# Shaping a minibinder against a metallo-beta-lactamase domain

The target, a metallo-beta-lactamase domain-containing protein from the Terrabacteria group: MEIKTYVAGPFMTNTYLIINDKKGIIVDPTIGLEKYIDDIKKINITAILLTHCHIDHIASAHLFDAPIYMSKIDAINIKDNRINLSNTFGIPFIFPSNNIIGLDDEVLSLNNLKIECILTPGHTSGGMCFLINDSLFSGDTLFQVGIGRTDFPTGNMNDLKKSLLKLKCLPKNTKIYPGHGELSTLEFELKYNPYLK

The starting minibinder, 79 residues long: MISLEKLSRIEVIGQKDGKYELLVEVKDEKEAYEIAEARKEYAKKIQGFDVSGLMKFEVFEKDGKLYLFIEVPKNVMRI

Here is the predicted structure of the unmutated complex.
Amino acid sequence: MEIKTYVAGPFMTNTYLIINDKKGIIVDPTIGLEKYIDDIKKINITAILLTHCHIDHIASAHLFDAPIYMSKIDAINIKDNRINLSNTFGIPFIFPSNNIIGLDDEVLSLNNLKIECILTPGHTSGGMCFLINDSLFSGDTLFQVGIGRTDFPTGNMNDLKKSLLKLKCLPKNTKIYPGHGELSTLEFELKYNPYLK
Amino acid sequence: MISLEKLSRIEVIGQKDGKYELLVEVKDEKEAYEIAEARKEYAKKIQGFDVSGLMKFEVFEKDGKLYLFIEVPKNVMRI
Repeated sequence: MEIKTYVAGPFMTNTYLIINDKKGIIVDPTIGLEKYIDDIKKINITAILLTHCHIDHIASAHLFDAPIYMSKIDAINIKDNRINLSNTFGIPFIFPSNNIIGLDDEVLSLNNLKIECILTPGHTSGGMCFLINDSLFSGDTLFQVGIGRTDFPTGNMNDLKKSLLKLKCLPKNTKIYPGHGELSTLEFELKYNPYLK
Repeated sequence: MISLEKLSRIEVIGQKDGKYELLVEVKDEKEAYEIAEARKEYAKKIQGFDVSGLMKFEVFEKDGKLYLFIEVPKNVMRI
């Protein structure tokens, strides 16, 4: 398994390309990803994973002809431009897909990868982390020495605290692939992140 | 109105010392100013307060072309 990172858009959001068996999975296709599309499409993209419904994580999903996977909760909200924040940030947007595979806490098998889907509400009511091997795609739940904001629509700090308790139970060598900023490890975050103490 | 088209032209060209290094080719200093102001305004909208003092902006010429260089701490743009 190989992971490529593309940073783009006005939020400098991390889009991840997960490569296994010559097939690709896109995590959180951000605004402005089209400038990298020729590089990304060297690999056959078979699935899209969305950690949550905010505009900077969903805006380029239309660039790929592949199934979209996300929490059932945020799938309900993805077309609501008040909740997805496209209205808040003045981004003209209509989410183009009616065909989303809604997830609970469950396990997927995609491209011969076992994907643990972990509901982590807090930043949004339907935030989700994806654990693949030793790699956690945490979206905007857990950052290096930080956490996602909870003051946007559907955000809740008490939910986020409960979600962080779930993540603390993962193996300490878990690698953190956040929606923004630097990569980290759970061991580092347990030691230095004030929200995990 | 924030010009999303202008912001979409900005490329991440590097990462150093906990900062993103951003670049955009511009036609003239007027366009550089407009893009810089859009970047500052959008960062303020994202954060809910003015963070422009944490960013650095430089206009320079290379090979007969004009560029706007921007440096942003990685932790400023997290939401």

The site centres on a target loop bearing P10, F11 and M12. A second hydrophobic loop supplies F89, I91 and F93, while K35, R149, D151 and E182 add charge. All structures and outcomes below are computational predictions, plausible but not measured by experiment. Each candidate is compared with the baseline, the best design up to that point.

## Helix 2 and the target's F11 and F89

With Y42L/I46W, binding is expected to stay level with the starting baseline. Binder L42 trades the tyrosine's hydrogen bond to the target's F89 backbone for nonpolar contact with that residue, while W46 keeps the isoleucine's partners, target F11, F89 and R149. The surface seems to accommodate different hydrophobic shapes, but neither substitution is kept.

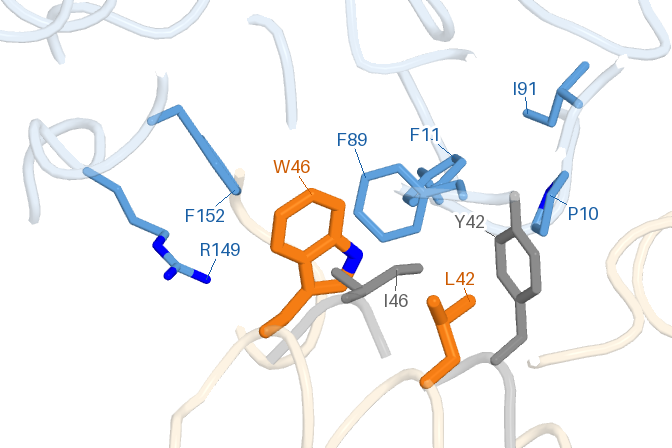
Y42L/I46W near target P10, F11 and F89, with old side chains gray, new ones orange and target residues blue. Only one of the repeated predictions is pictured each time, with dashes for its possible hydrogen bonds; the description keeps to bonds found in a majority of the models.

Here R9N/I46M is examined, and predicted binding is diminished. Binder R9 has no steady partner in the baseline, whereas I46 rests against target F11 and F89. The candidate cannot be placed reliably on the target, so contacts cannot explain the decline. It is set aside.

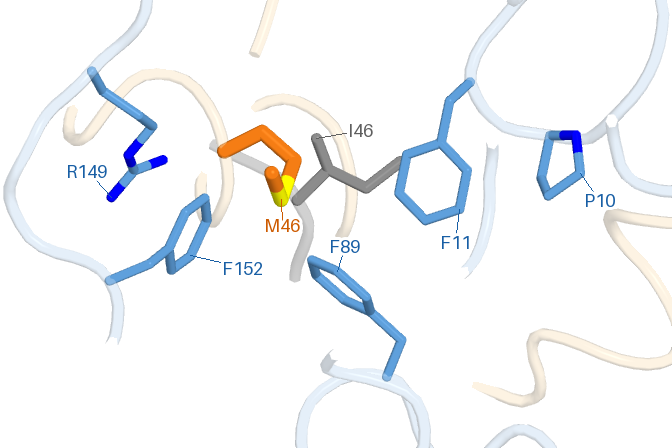
I46M near target F11, F89 and R149.

The binder is altered by Y42I/F69Y, and its modelled grip tightens. Binder I42 retains target F11 but gives up P10 and the hydrogen bond to F89. Position 69, on strand 4, has no lasting target contact with either ring. These contacts do not explain the gain, and neither substitution can be credited alone. Both enter the baseline.

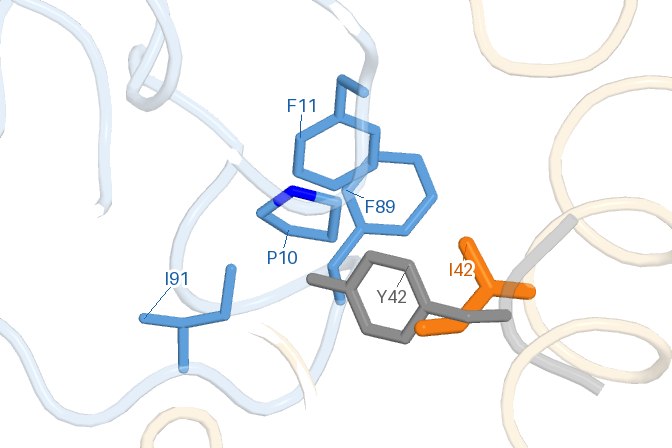
Y42I near target P10, F11 and F89.

## Charges around target K35 and D151

For E11D, the affinity prediction shows no departure from the baseline. On binder strand 1, E11 only grazes target K35, whereas the shorter aspartate forms a salt bridge with it. The cost of stripping water from both charges may cancel the attraction. E11 stays.

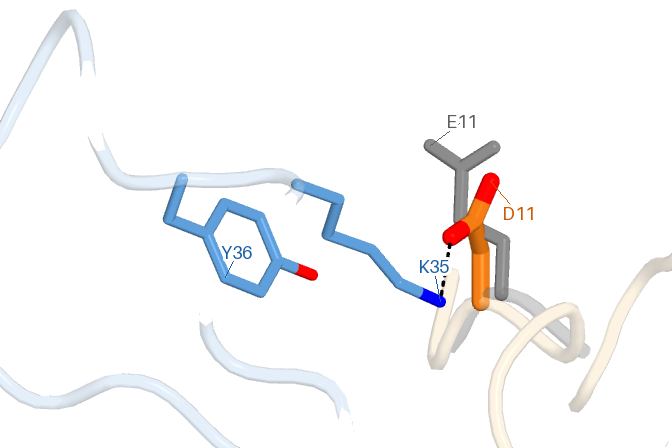
E11D beside target K35 and Y36.

Within the binder, G48K/F49R greatly increases predicted affinity. Neither position, in the loop after helix 2, engages the target beforehand. K48 now forms a salt bridge with target D151, despite lying near the positive R149, while binder R49 remains unpartnered. Elsewhere, binder I2 gains a backbone hydrogen bond with target G90, and binder L4 reaches target F93. The new charge pair plausibly contributes, though the substitutions are not tested separately. Both are carried forward.

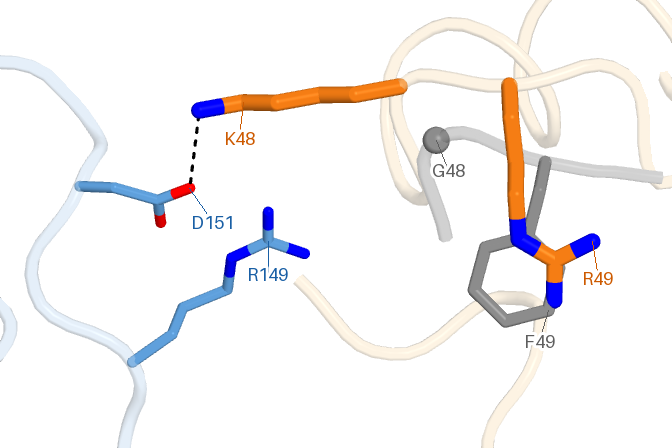
G48K/F49R near target R149 and D151.

## The hydrophobic loops and their surroundings

In the model, L4H/I46A appears to compromise binding severely. Binder L4, on helix 1, nestles among target I31, I91 and F93; the more polar histidine merely brushes I31 and E34. Binder A46 keeps its backbone hydrogen bond to target R149 but no longer reaches F11. Thinning two hydrophobic contacts at once probably accounts for the loss, and the baseline stands.

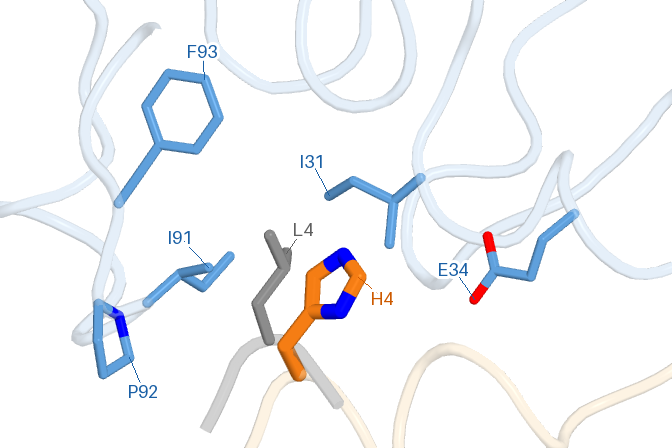
L4H near target I31, E34, I91 and F93.

Once L22M/Q47K is introduced, binding is expected to decrease. On strand 2, binder M22 adds target P10 to the leucine's contact with M12, but binder I10 loses target P10, and binder V12 loses target V7 and A8. Position 47 has no steady partner either way. Methionine may displace its neighbours, although the added charge could also matter. The pair is dropped.

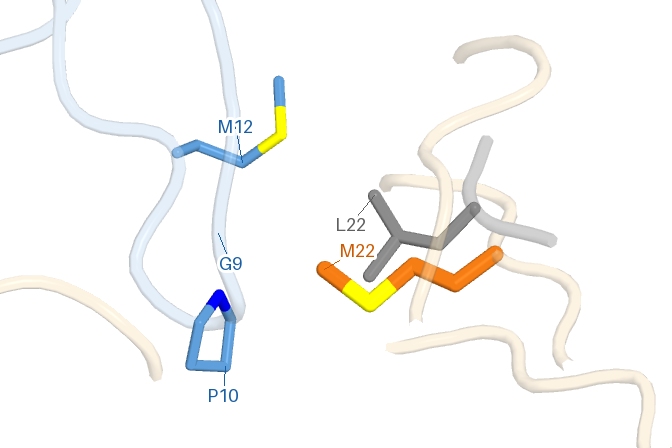
L22M near target G9, P10 and M12.

Next comes I42V/R78H, which sharply diminishes computed binding. In the current baseline, binder I42 touches both target F11 and F89; the smaller valine reaches only F11. In the binder's tail, H78 keeps target H180 but loses F143 and a backbone hydrogen bond to R149. Binder L4 also slips from target I31 and F93. Shorter reach at either substituted position may be responsible, and neither change is kept.

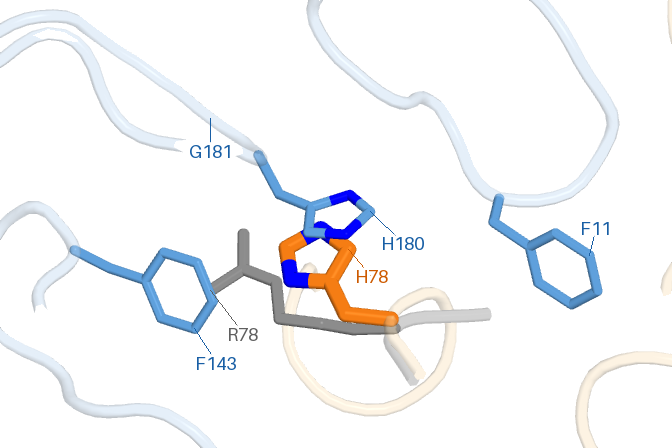
R78H near target F143 and H180.

Altering the binder by I42L/M77L loosens its predicted grip. Binder L42 adds target P10 to F11 and F89, while L77 holds target M12 but loses the methionine's contact with F11. The binder's N-terminus also loses contacts with target G90 and P92. These losses may outweigh the gains, and the baseline is unchanged.

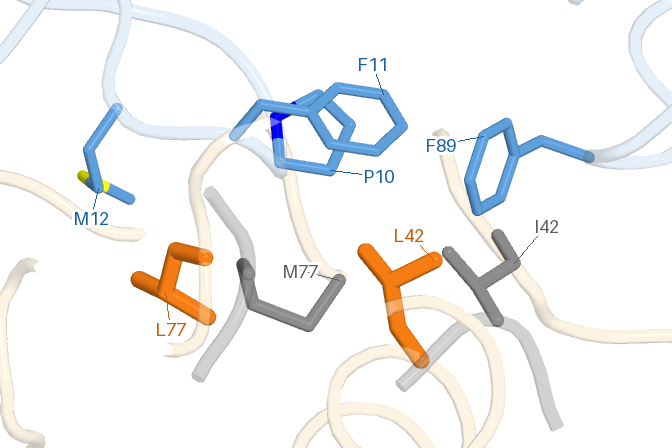
I42L/M77L near target P10, F11, M12 and F89.

For R39M, the computed affinity improves on the baseline. On helix 2, binder R39 lies against target P10 and hydrogen-bonds to its backbone. Methionine keeps the packing without the bond, and binder L4 gains target A59. A likely reason is that a neutral, flexible side chain covers the proline ring without the cost of partly burying a charge. M39 joins the baseline.

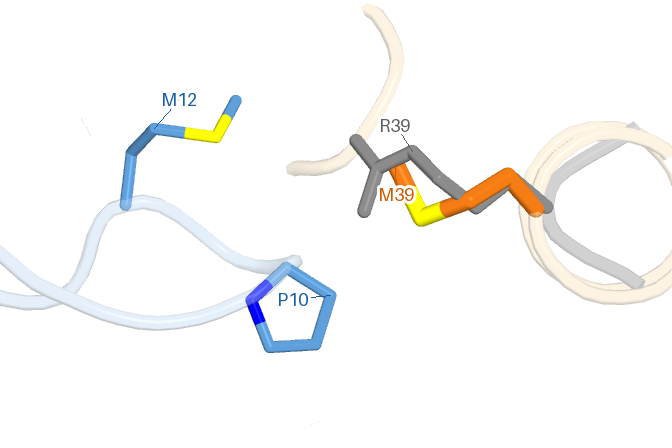
R39M beside target P10 and M12.

## The tail, helix 1 and strand 1

Within the binder's tail, R78Q does not appreciably alter predicted affinity. Glutamine lies against target F143 and H180 just as arginine does, suggesting that reach matters more here than charge. R78 is retained.

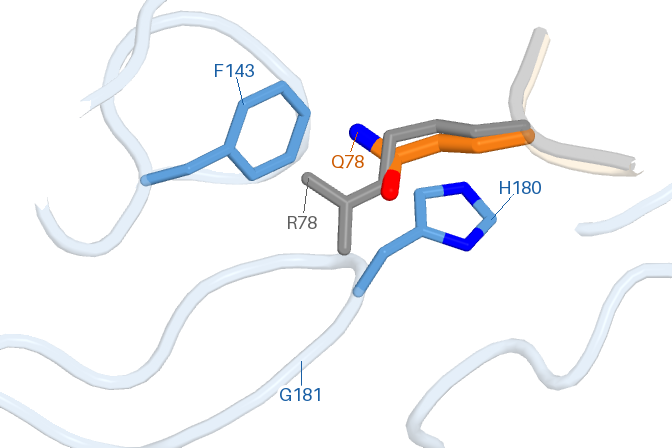
R78Q near target F143, H180 and G181.

By the model's estimate, L4N/E11R appears to compromise binding. Binder L4 fits against target I31, A59, I91 and F93, which the polar asparagine only skims. Binder E11, by now salt-bridged to target K35, gives way to a positive charge beside that lysine. Either mismatch could hurt, and both substitutions are discarded.

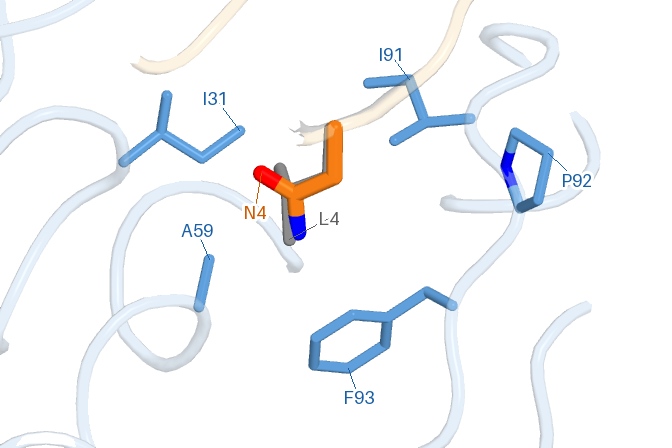
L4N near target I31, A59, I91 and F93.

With R9K, binding is expected to stay level with the baseline. Binder R9, on helix 1, makes only glancing contact with target K35, and lysine makes none that persists, so little seems to be at stake. R9 stays.

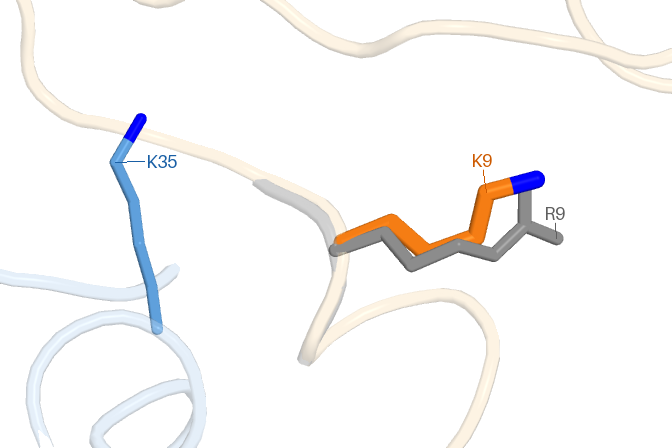
R9K near target K35.

## The aromatic patch around target F11

Here I42F/V76L is examined, and modelled binding is essentially unaffected. The ring of binder F42 extends beyond target F11 and F89 to P10 and I91, while position 76 stays out of steady contact. Broader contact need not bring a net gain, and the pair is not adopted.

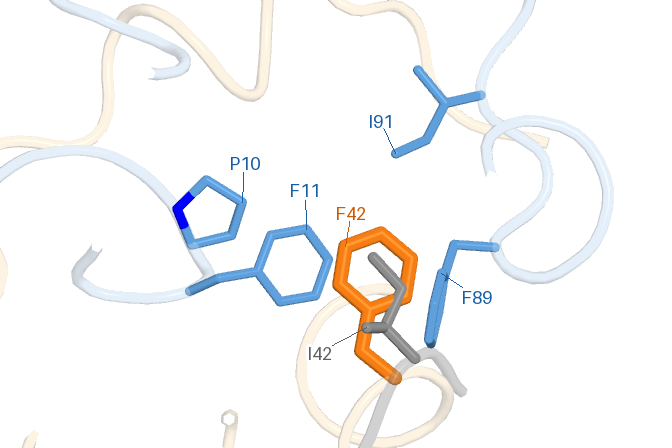
I42F near target P10, F11, F89 and I91.

The binder is altered by I42F/I79V, and its predicted grip stays much as it was. F42 spreads over the same patch again. At the binder's C-terminus, the smaller V79 loses target D56 but keeps F11, F89 and F152, and these aromatic partners may suffice. Both isoleucines remain in the baseline.

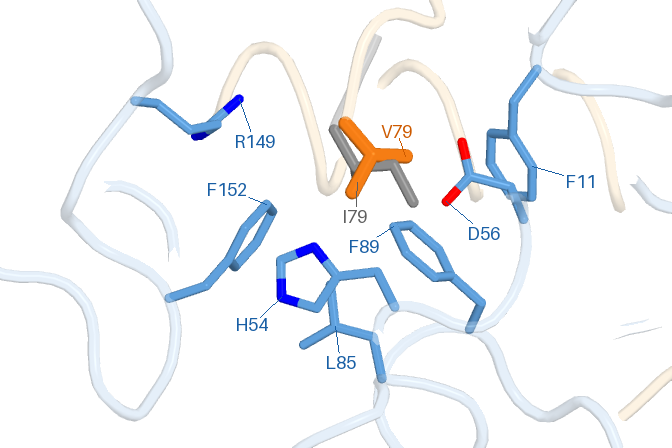
I79V near target F11, D56, F89 and F152.

## Loops at the binder's two ends

For R9K/K74M, the predicted affinity is about that of the baseline. Binder K9 again finds no lasting partner, and M74 replaces the lysine's salt bridge to target E182 with a faint contact. That bridge therefore seems dispensable, though neither substitution is carried forward.

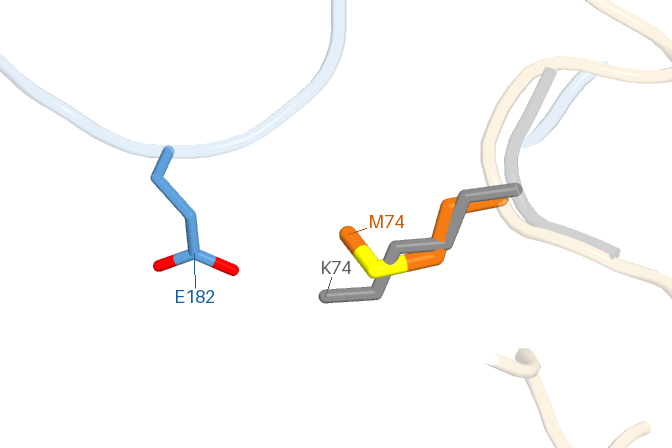
K74M beside target E182.

At the binder's N-terminus, M1F leaves predicted affinity about the same. Methionine rests on target P92, and phenylalanine touches G90 as well. Either nonpolar side chain seems to suit this loop, and M1 is kept.

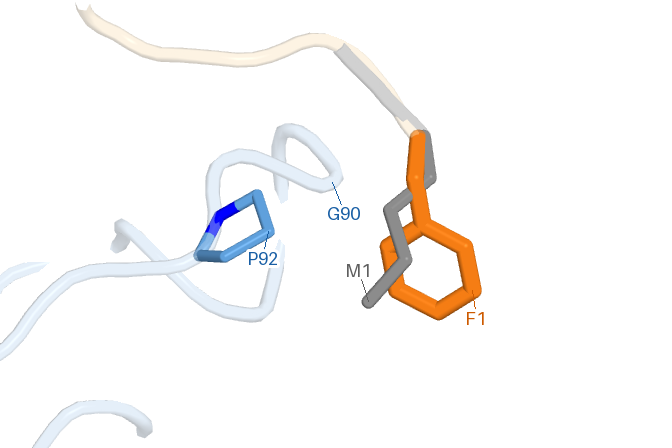
M1F beside target G90 and P92.

## The interface as a whole

The best design carries R39M/Y42I/G48K/F49R/F69Y and is predicted to bind far better than the starting one.

Its sequence is: MISLEKLSRIEVIGQKDGKYELLVEVKDEKEAYEIAEAMKEIAKKIQKRDVSGLMKFEVFEKDGKLYLYIEVPKNVMRI

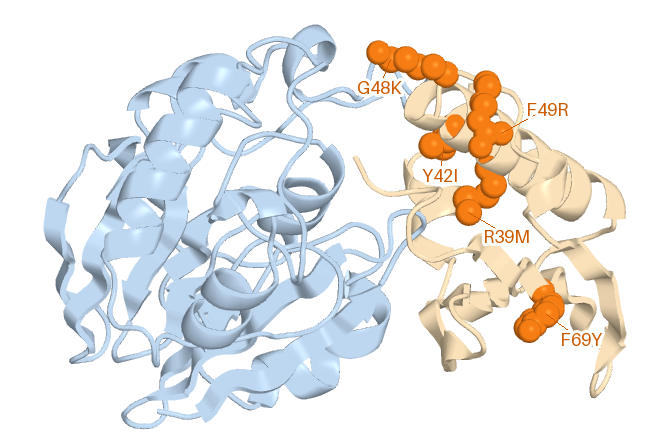
The final complex, with the target pale blue, the binder pale orange and side chains that differ from the start as orange spheres.

The predictions favor a broad hydrophobic face over the target's loops. Binder L4 sits among target I31, A59, I91 and F93. Binder M39 covers target P10, where it is preferred to arginine, and binder V12, L22 and M77 help surround target M12. Binder I42, I46 and I79 share target F11 and F89. In the combinations tried, phenylalanine at binder position 42, tryptophan at 46 and valine at 79 are tolerated without benefit.

Among polar residues, the predictions favor the binder's K48/R49 pair, with the lysine facing target D151. They accept either acid at binder position 11, opposite target K35, and either arginine or glutamine at 78, spanning target F143 and H180.

They argue against polar residues at binder position 4, a positive charge at 11, smaller side chains at 42 and 46, and histidine at 78, as well as R9N/I46M, L22M/Q47K and I42L/M77L. Each warning rests on paired substitutions, so the share owed to any one position remains an inference.